Target, a bacterial endonuclease/exonuclease/phosphatase domain-containing protein: MTHAEKKPVIFCGDLNVAHEEIDLARPKGNRMNPGFSDEERASFSKLLGSGFTDTFRHFHPHEPGHYSWWSYRAGARANNVGWRIDYFGVSERFHSNLKSAHILPHVHGSDHCPVELNLA

Starting binder, a nanobody (VHH): QVQLQESGGGLVQAGGSLRLSCAASGRTVEFYNMGWFRQAPGKEREFVATVRWVSGFTVYADFVKGRFTLSRDNAKNMVYLQMNSLKPEDTAVYYCGALRIYGPYTDIRDVAYWGQGTQVTVSS

Predicted complex (target, then binder):
């Protein structure tokens, strides 16, 4: 842990949690469901608070409708009934090295789409 | 459910110092970035400094770097702004804010809770 604090740490991939209501299409109906429980959300907040930046939200803090996963159930992806559960997190002391972050919903091939982080 | 109360404002001569305090009460303070904003007469409220509660990571506005120091006491739920070398242009109402932990550290739109403000007046 001490060594990681001296080098940039990046975590990425499916964390299987939507952090805040803006991170899923139907937050009220999912409040108690896996991936949006109070406990999972609080744990993610603690992770960020320990020294990480949620890079997508760093660049797009108030933009709803951006998701990285959709159920295969009828029409979910077509109607953008999705969840943002794939992240790039970066050690916050390197926030000035962040250049951009994107979600690529047009890229198909699975029930997830890619997420992208660009560093300076 | 966070409540914020500022104190420590007042009148000071140019070149002087003040220390502002912000007492936070309520649940889950650790889920916020805490900081200071200010509003001069006739101007928009602007970012001054924020600190992430747990990590201690701090960001300052360019115009106050080197003169102001932000600190916190996690055990007492207190945030402090030490303001040195004050100038008349620092005259403003200073507000404590609790910012949601996601998103930019400095975006006023992420402030979930505000204090009522404390007046700082710097005379020449």

The site centers on a target helix that includes Ser45, Leu48 and Gly49. Around it lie Glu92, Arg93 and His95, a polar patch of His19, Glu20, Asp23 and Arg57, and a loop carrying Pro61 and His62. The nanobody reaches this surface with its three binding loops, CDR1, CDR2 and CDR3. Numbering runs sequentially along each chain and follows no antibody scheme.

All structures and outcomes here are predictions from a structural model, plausible but never checked by measurement.

## Variant 1: positions 102 and 112

What happens when the binder's CDR3 takes two swaps, tyrosine 102 to glutamine and alanine 112 to aspartate?

Result: The variant is expected to be a stronger binder than the start, and both swaps are kept. Tyr102 rests against the target's His19, Glu20 and Arg57. Gln102 stays against Glu20 and Arg57 while hydrogen bonding to His19 and Asp23. An amide, which both donates and accepts hydrogen bonds, plausibly suits this polar patch. Position 112 has no lasting contact either way, though it could contribute indirectly.

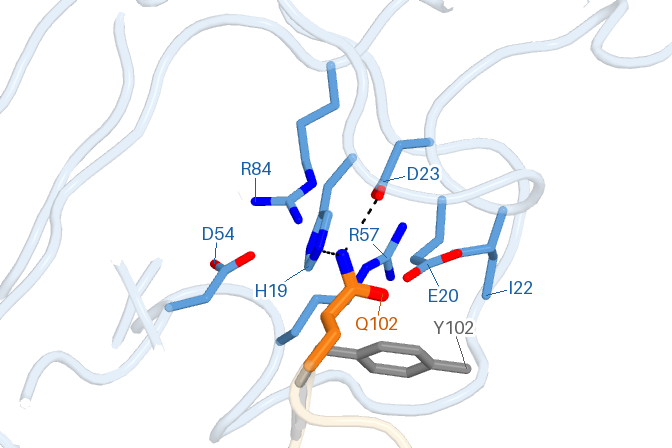
Tyrosine 102 (gray) to glutamine (orange), with target residues including His19, Glu20, Asp23 and Arg57 in blue. Only one of the repeated predictions is pictured each time, with dashes for its possible hydrogen bonds; the discussion ignores those that don't recur across predictions.

## Variant 2: positions 54 and 105

How does the binder fare with valine 54 to histidine in CDR2 and tyrosine 105 to methionine in CDR3?

Result: It comes out behind the best design so far in the prediction. Either residue at 54 only grazes target Gly49. Tyr105 hydrogen bonds to target Thr53 and Glu92, whereas methionine, with no hydroxyl, finds no stable partner. The binder's Arg52 and Phe57 also lose some packing, so the tyrosine may help support this particular arrangement.

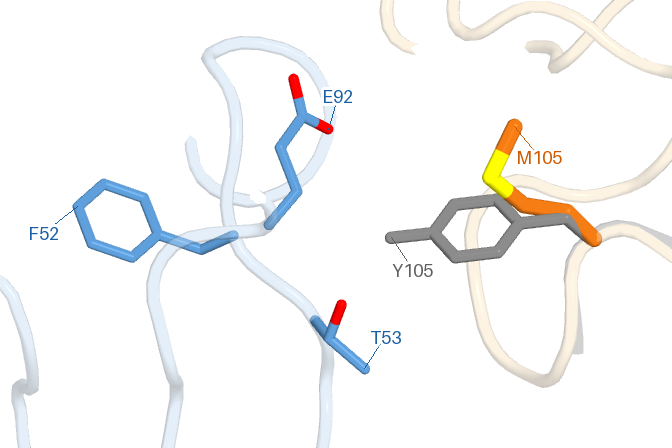
Tyrosine 105 to methionine, beside target Phe52, Thr53 and Glu92.

## Variant 3: positions 52 and 57

What about arginine 52 to tyrosine and phenylalanine 57 to leucine, both in CDR2?

Result: This is a large predicted loss. In the best design so far, Arg52 forms a salt bridge with target Glu92 and hydrogen bonds to the backbone of target Leu48 and Phe52. Binder Phe57 lies against target Glu92, Arg93 and His95. The swaps remove a positive charge and a flat ring from these spots, and either could matter. The variant cannot be placed reliably, so its contacts are unknown.

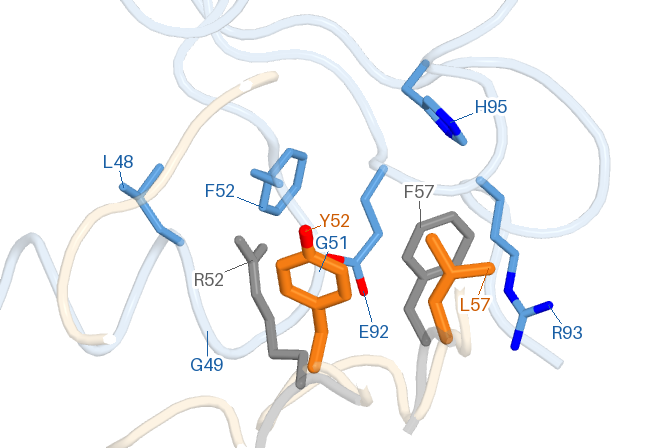
Arginine 52 to tyrosine and phenylalanine 57 to leucine, laid onto the earlier pose near target Leu48, Glu92 and His95.

## Variant 4: positions 57 and 102

What follows from phenylalanine 57 to serine together with glutamine 102 to tyrosine?

Result: The pair is strongly disfavored by the calculation, and no dependable binding position emerges. Serine is too small to cover target Glu92, Arg93 and His95 as the ring does, and position 102 gives up its amide. Since the starting binder docks with Tyr102, suspicion leans toward Ser57, although the effects are not separated.

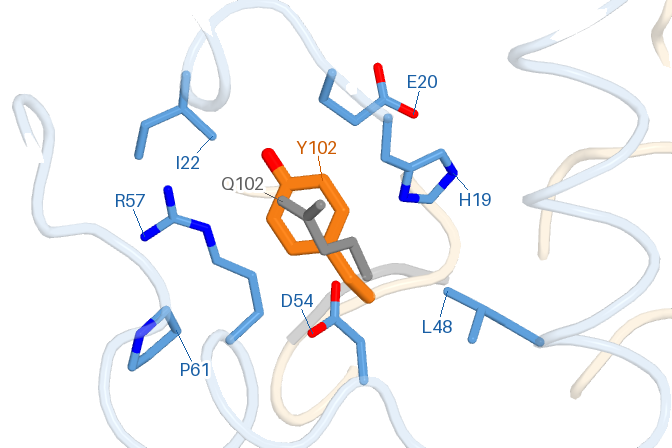
Glutamine 102 to tyrosine, near target His19, Glu20 and Arg57.

## Variant 5: positions 54 and 110

What do valine 54 to glycine in CDR2 and aspartate 110 to serine in CDR3 do?

Result: They bring a predicted gain, and both carry forward. The contacts do not explain it. Gly54, like valine, only brushes target Gly49. Asp110 hydrogen bonds to target His62, while Ser110 merely skims Pro61 and His62. The binder's Arg52 and Ile101 even lose some packing.

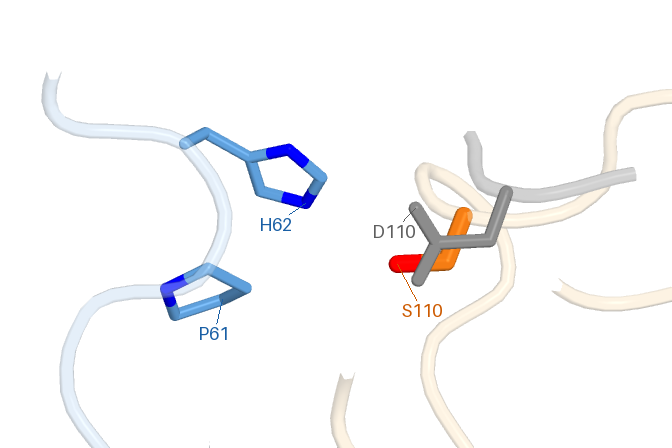
Aspartate 110 to serine, beside target Pro61 and His62.

## Variant 6: positions 54 and 107

Where do glycine 54 to leucine and, in CDR3, aspartate 107 to asparagine leave the binder?

Result: It comes out about level in the prediction, so neither swap is adopted. Leu54 settles against target Gly49, which glycine hardly reaches, and binder Ile101 regains contact there. Meanwhile, Asn107 loses the aspartate's hydrogen bond to target His62. These changes may cancel, or each may matter little.

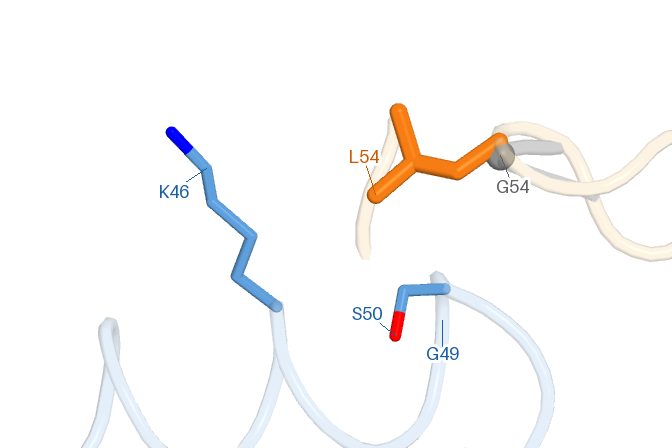
Glycine 54 to leucine, next to target Lys46, Gly49 and Ser50.

## Variant 7: positions 102 and 109

How does CDR3 respond to glutamine 102 to asparagine and arginine 109 to serine?

Result: The variant is expected to be a weaker binder. Asparagine carries the same amide on a chain one carbon shorter. It keeps the hydrogen bond to target His19, but loses the one to Asp23 and the packing against Glu20 and Arg57. Ser109 replaces arginine's packing against target His62 with a hydrogen bond. Shorter reach at 102 is a plausible cause, though not an isolated one.

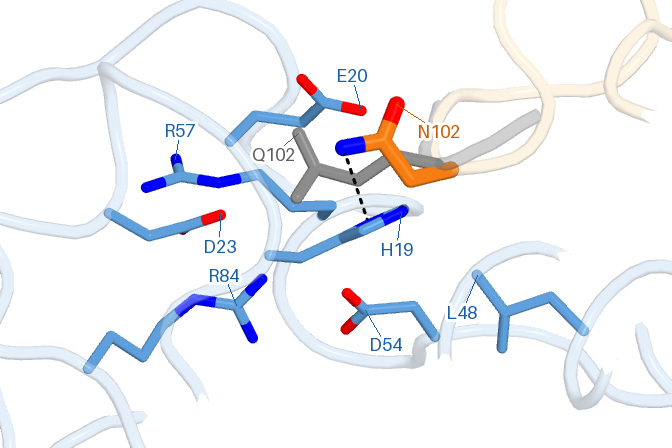
Glutamine 102 to asparagine, with target His19, Glu20, Asp23 and Arg57.

## Variant 8: positions 57 and 103

What comes of phenylalanine 57 to threonine, paired with glycine 103 to proline in CDR3?

Result: The design falls far behind in the prediction. Thr57 hydrogen bonds to target Glu92 but gives up the ring's contact with Arg93 and His95. Pro103 presses against target Arg57 and His58, where glycine only grazes Arg57. Other contacts shift both ways, with binder Gln102 and Pro104 each losing some packing. The missing ring, a stiffened CDR3 or both may outweigh the new contacts.

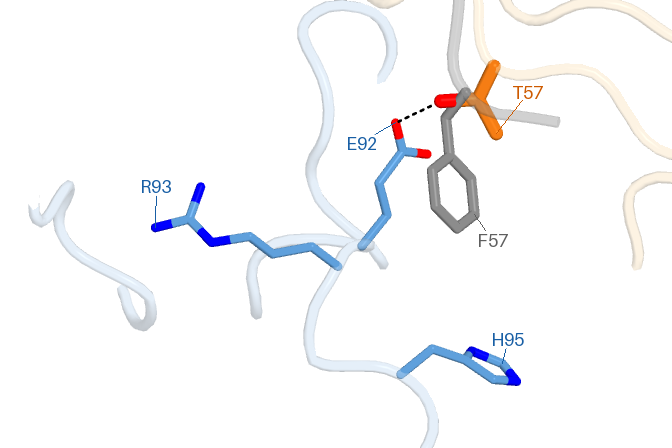
Phenylalanine 57 to threonine, beside target Glu92, Arg93 and His95.

## Variant 9: positions 101 and 102

What if two CDR3 neighbors change, isoleucine 101 to valine and glutamine 102 to tyrosine?

Result: The predicted loss is large. Val101 keeps isoleucine's contact with target Leu48 and adds Ser45. Tyr102 still lies against target His19, Glu20 and Arg57, but the hydrogen bonds to His19 and Asp23 disappear. Together with variant 1, this suggests that covering the polar patch is worth less than bonding to it, though valine may share the blame.

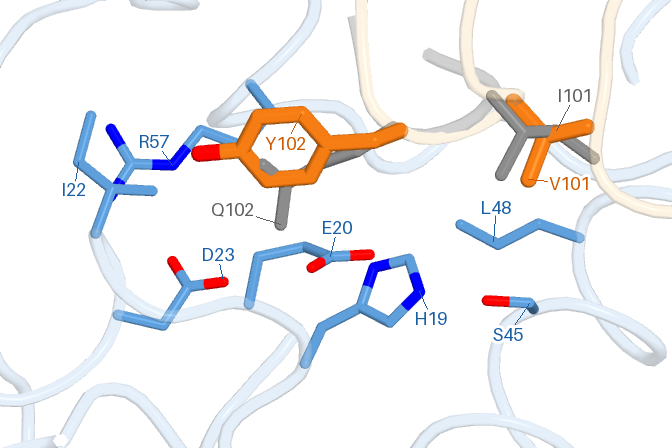
Glutamine 102 to tyrosine and isoleucine 101 to valine, near target His19, Asp23, Ser45 and Leu48.

## Variant 10: positions 59 and 102

How does valine 59 to histidine in CDR2 combine with glutamine 102 to asparagine?

Result: The combination is expected to be a much weaker binder. His59 leans on target His95, which valine scarcely meets. Asn102 again bonds to target His19 while falling short of Asp23 and Glu20. That fits a need for glutamine's length, but the bulkier histidine may carry its own cost.

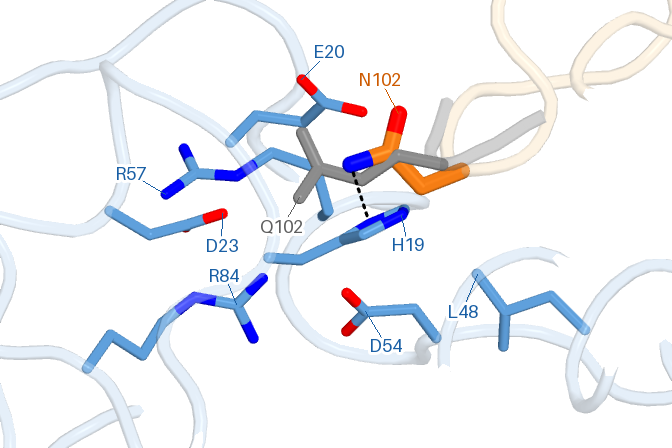
Glutamine 102 to asparagine, among target His19, Glu20, Asp23 and Arg57.

## Variant 11: positions 105 and 109

What is the effect of tyrosine 105 to serine and arginine 109 to serine?

Result: The variant is heavily disfavored by the calculation. Tyr105 hydrogen bonds to target Thr53 and Glu92 and touches His95, while the short Ser105 holds on to nothing. Ser109 stays against target His62 and adds a hydrogen bond. As in variant 2, binder Arg52 loses its packing against target Leu48, hinting that the arginine sits best with the tyrosine present.

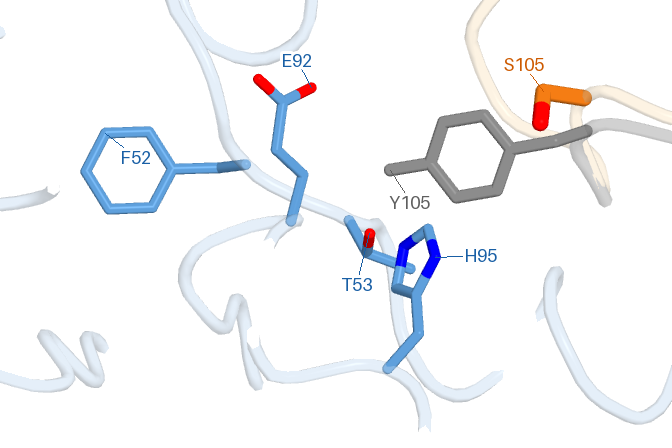
Tyrosine 105 to serine, with target Phe52, Thr53, Glu92 and His95.

## Variant 12: positions 52, 105 and 109

What happens with arginine 52 to asparagine, tyrosine 105 to glutamine and arginine 109 to glycine?

Result: The variant comes out ahead in the prediction, and all three swaps are kept. Asn52 preserves the hydrogen bond to the backbone of target Leu48, drops the one to target Phe52, and replaces the Glu92 salt bridge with a hydrogen bond. Gln105 lacks the tyrosine's hydrogen bonds and only brushes target Glu92, and Gly109 retains little contact with target His62. Binder Ile101, however, gains packing against target Ser45 and Gly49.

Perhaps the compact asparagine lets the binder settle onto the helix without help from Tyr105. No single swap can be credited.

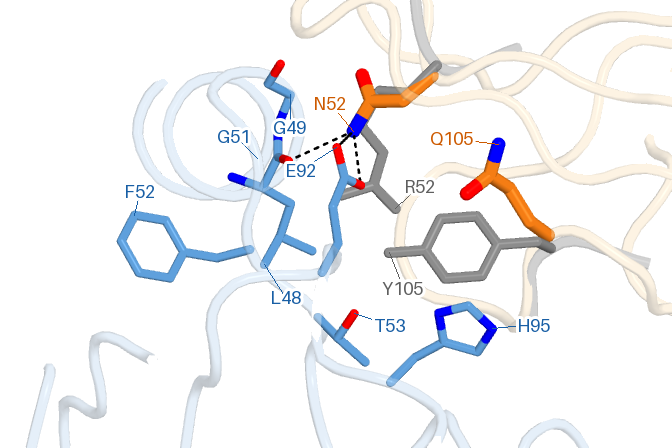
Arginine 52 to asparagine and tyrosine 105 to glutamine, near target Leu48, Gly49, Thr53 and Glu92.

## Variant 13: positions 52, 101 and 102

How do asparagine 52 to aspartate, isoleucine 101 to phenylalanine and glutamine 102 to aspartate play out?

Result: They produce a large predicted loss, with no trustworthy placement on the target. Asn52 and Gln102 hydrogen bond to the target's acidic Glu92 and Asp23, respectively, so negative charges here would probably be repelled. Phenylalanine may also be too bulky for isoleucine's place on the helix.

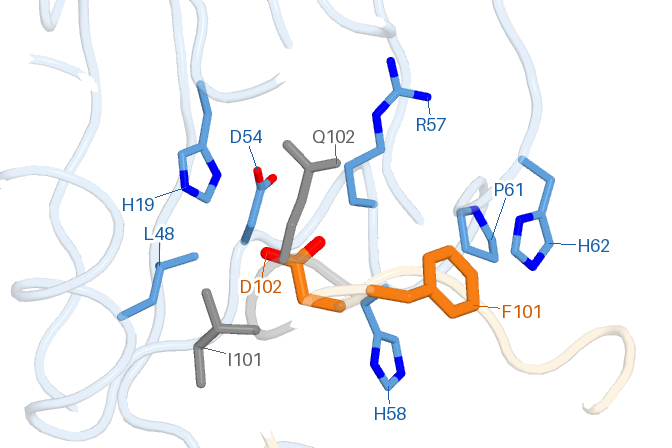
Glutamine 102 to aspartate and isoleucine 101 to phenylalanine, laid onto the earlier pose near target His19, Leu48 and Arg57.

## Variant 14: positions 59 and 109

What about valine 59 to asparagine with glycine 109 to arginine?

Result: The variant lands far behind in the prediction, and its position on the target is uncertain. The old contacts offer little explanation. Val59 and Gly109 only graze target His95 and His62, respectively, and earlier designs accommodate Arg109.

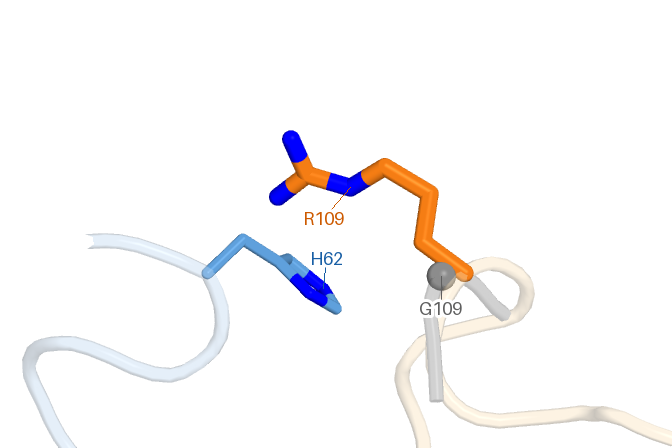
Glycine 109 to arginine, beside target His62.

## Variant 15: positions 31, 52 and 55

What follows from phenylalanine 31 to proline in CDR1, plus asparagine 52 to isoleucine and serine 55 to threonine in CDR2?

Result: This is expected to be a far weaker binder, and no reliable complex emerges. Proline removes the aromatic ring that covers target Ala42, Ser45 and Lys46. Isoleucine cannot make asparagine's side-chain hydrogen bonds. Threonine's extra methyl group might crowd the spot where Ser55 bonds to target Gly49 and Glu92. Any of these could contribute.

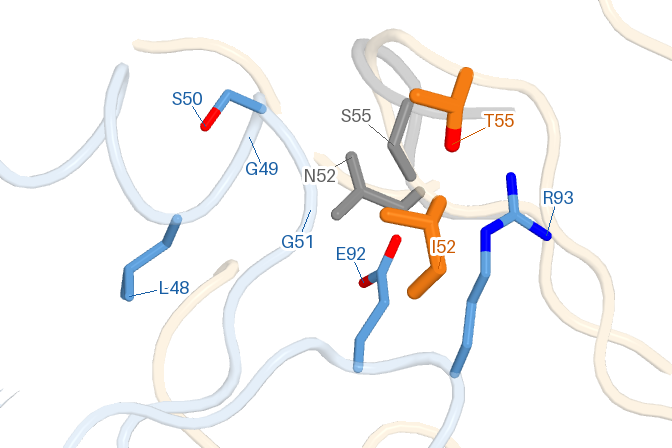
Serine 55 to threonine and asparagine 52 to isoleucine, laid onto the earlier pose near target Leu48, Gly49 and Glu92.

## Variant 16: positions 55 and 101

How does the binder fare with serine 55 to glutamine and isoleucine 101 to phenylalanine?

Result: It is strongly disfavored by the calculation and cannot be positioned with confidence. Ser55 sits close enough to bond backbone to backbone with target Gly49, and Ile101 fits against target Ser45, Leu48 and Gly49. Both replacements are larger, so crowding at the helix is a reasonable guess.

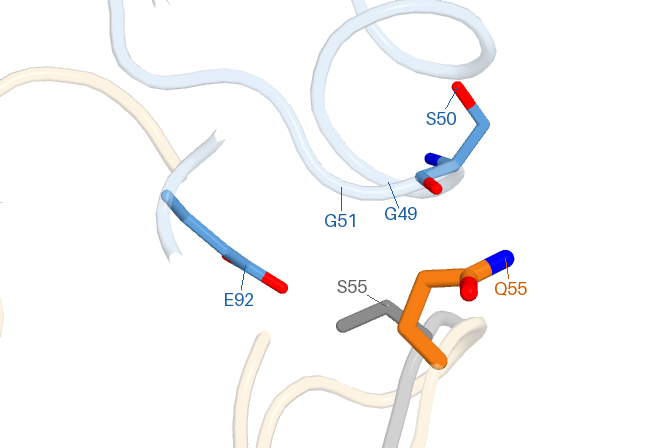
Serine 55 to glutamine, laid onto the earlier pose beside target Gly49, Ser50, Gly51 and Glu92.

## The resulting design

The best design overall is variant 12: QVQLQESGGGLVQAGGSLRLSCAASGRTVEFYNMGWFRQAPGKEREFVATVNWGSGFTVYADFVKGRFTLSRDNAKNMVYLQMNSLKPEDTAVYYCGALRIQGPQTDIGSVDYWGQGTQVTVSS

It combines the swaps of variants 1, 5 and 12, giving Asn52, Gly54, Gln102, Gln105, Gly109, Ser110 and Asp112. It comes out far ahead of the start in the prediction, with a confidently modelled interface.

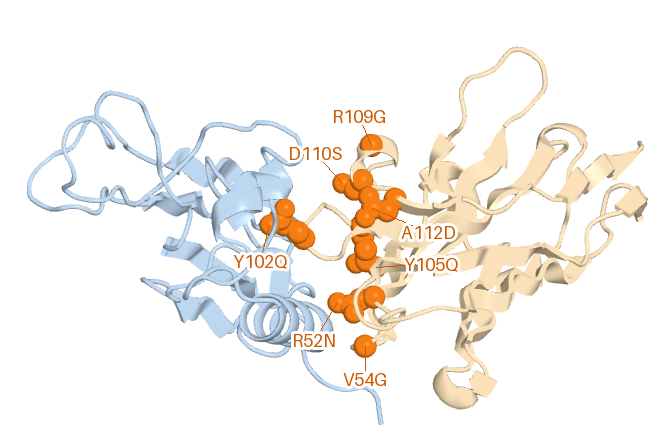
The final complex, with the target pale blue, the binder pale orange and side chains that differ from the start as orange spheres.

## What this target wants

Along the target helix, the predictions favor hydrophobic packing from the binder's Phe31 and Ile101. Next to them, they favor compact, neutral hydrogen bonders, Asn52 and Ser55, which link the helix backbone to target Glu92. Binder Phe57 supplies an aromatic face for target Glu92, Arg93 and His95.

At binder position 102, the preference is for an amide long enough to reach both His19 and Asp23 on the target. Binder Pro104 rests against target His58 and Pro61, and Asp107 hydrogen bonds to target His62. Tyr105 appears useful alongside Arg52, but the best design does without either.

Because the swaps all come in groups, the warnings are inferences. The predictions disfavor designs that remove the ring at binder position 57, put tyrosine or asparagine at 102, add bulk at 55 and 101, or point acidic side chains from 52 and 102 at the target's own acids.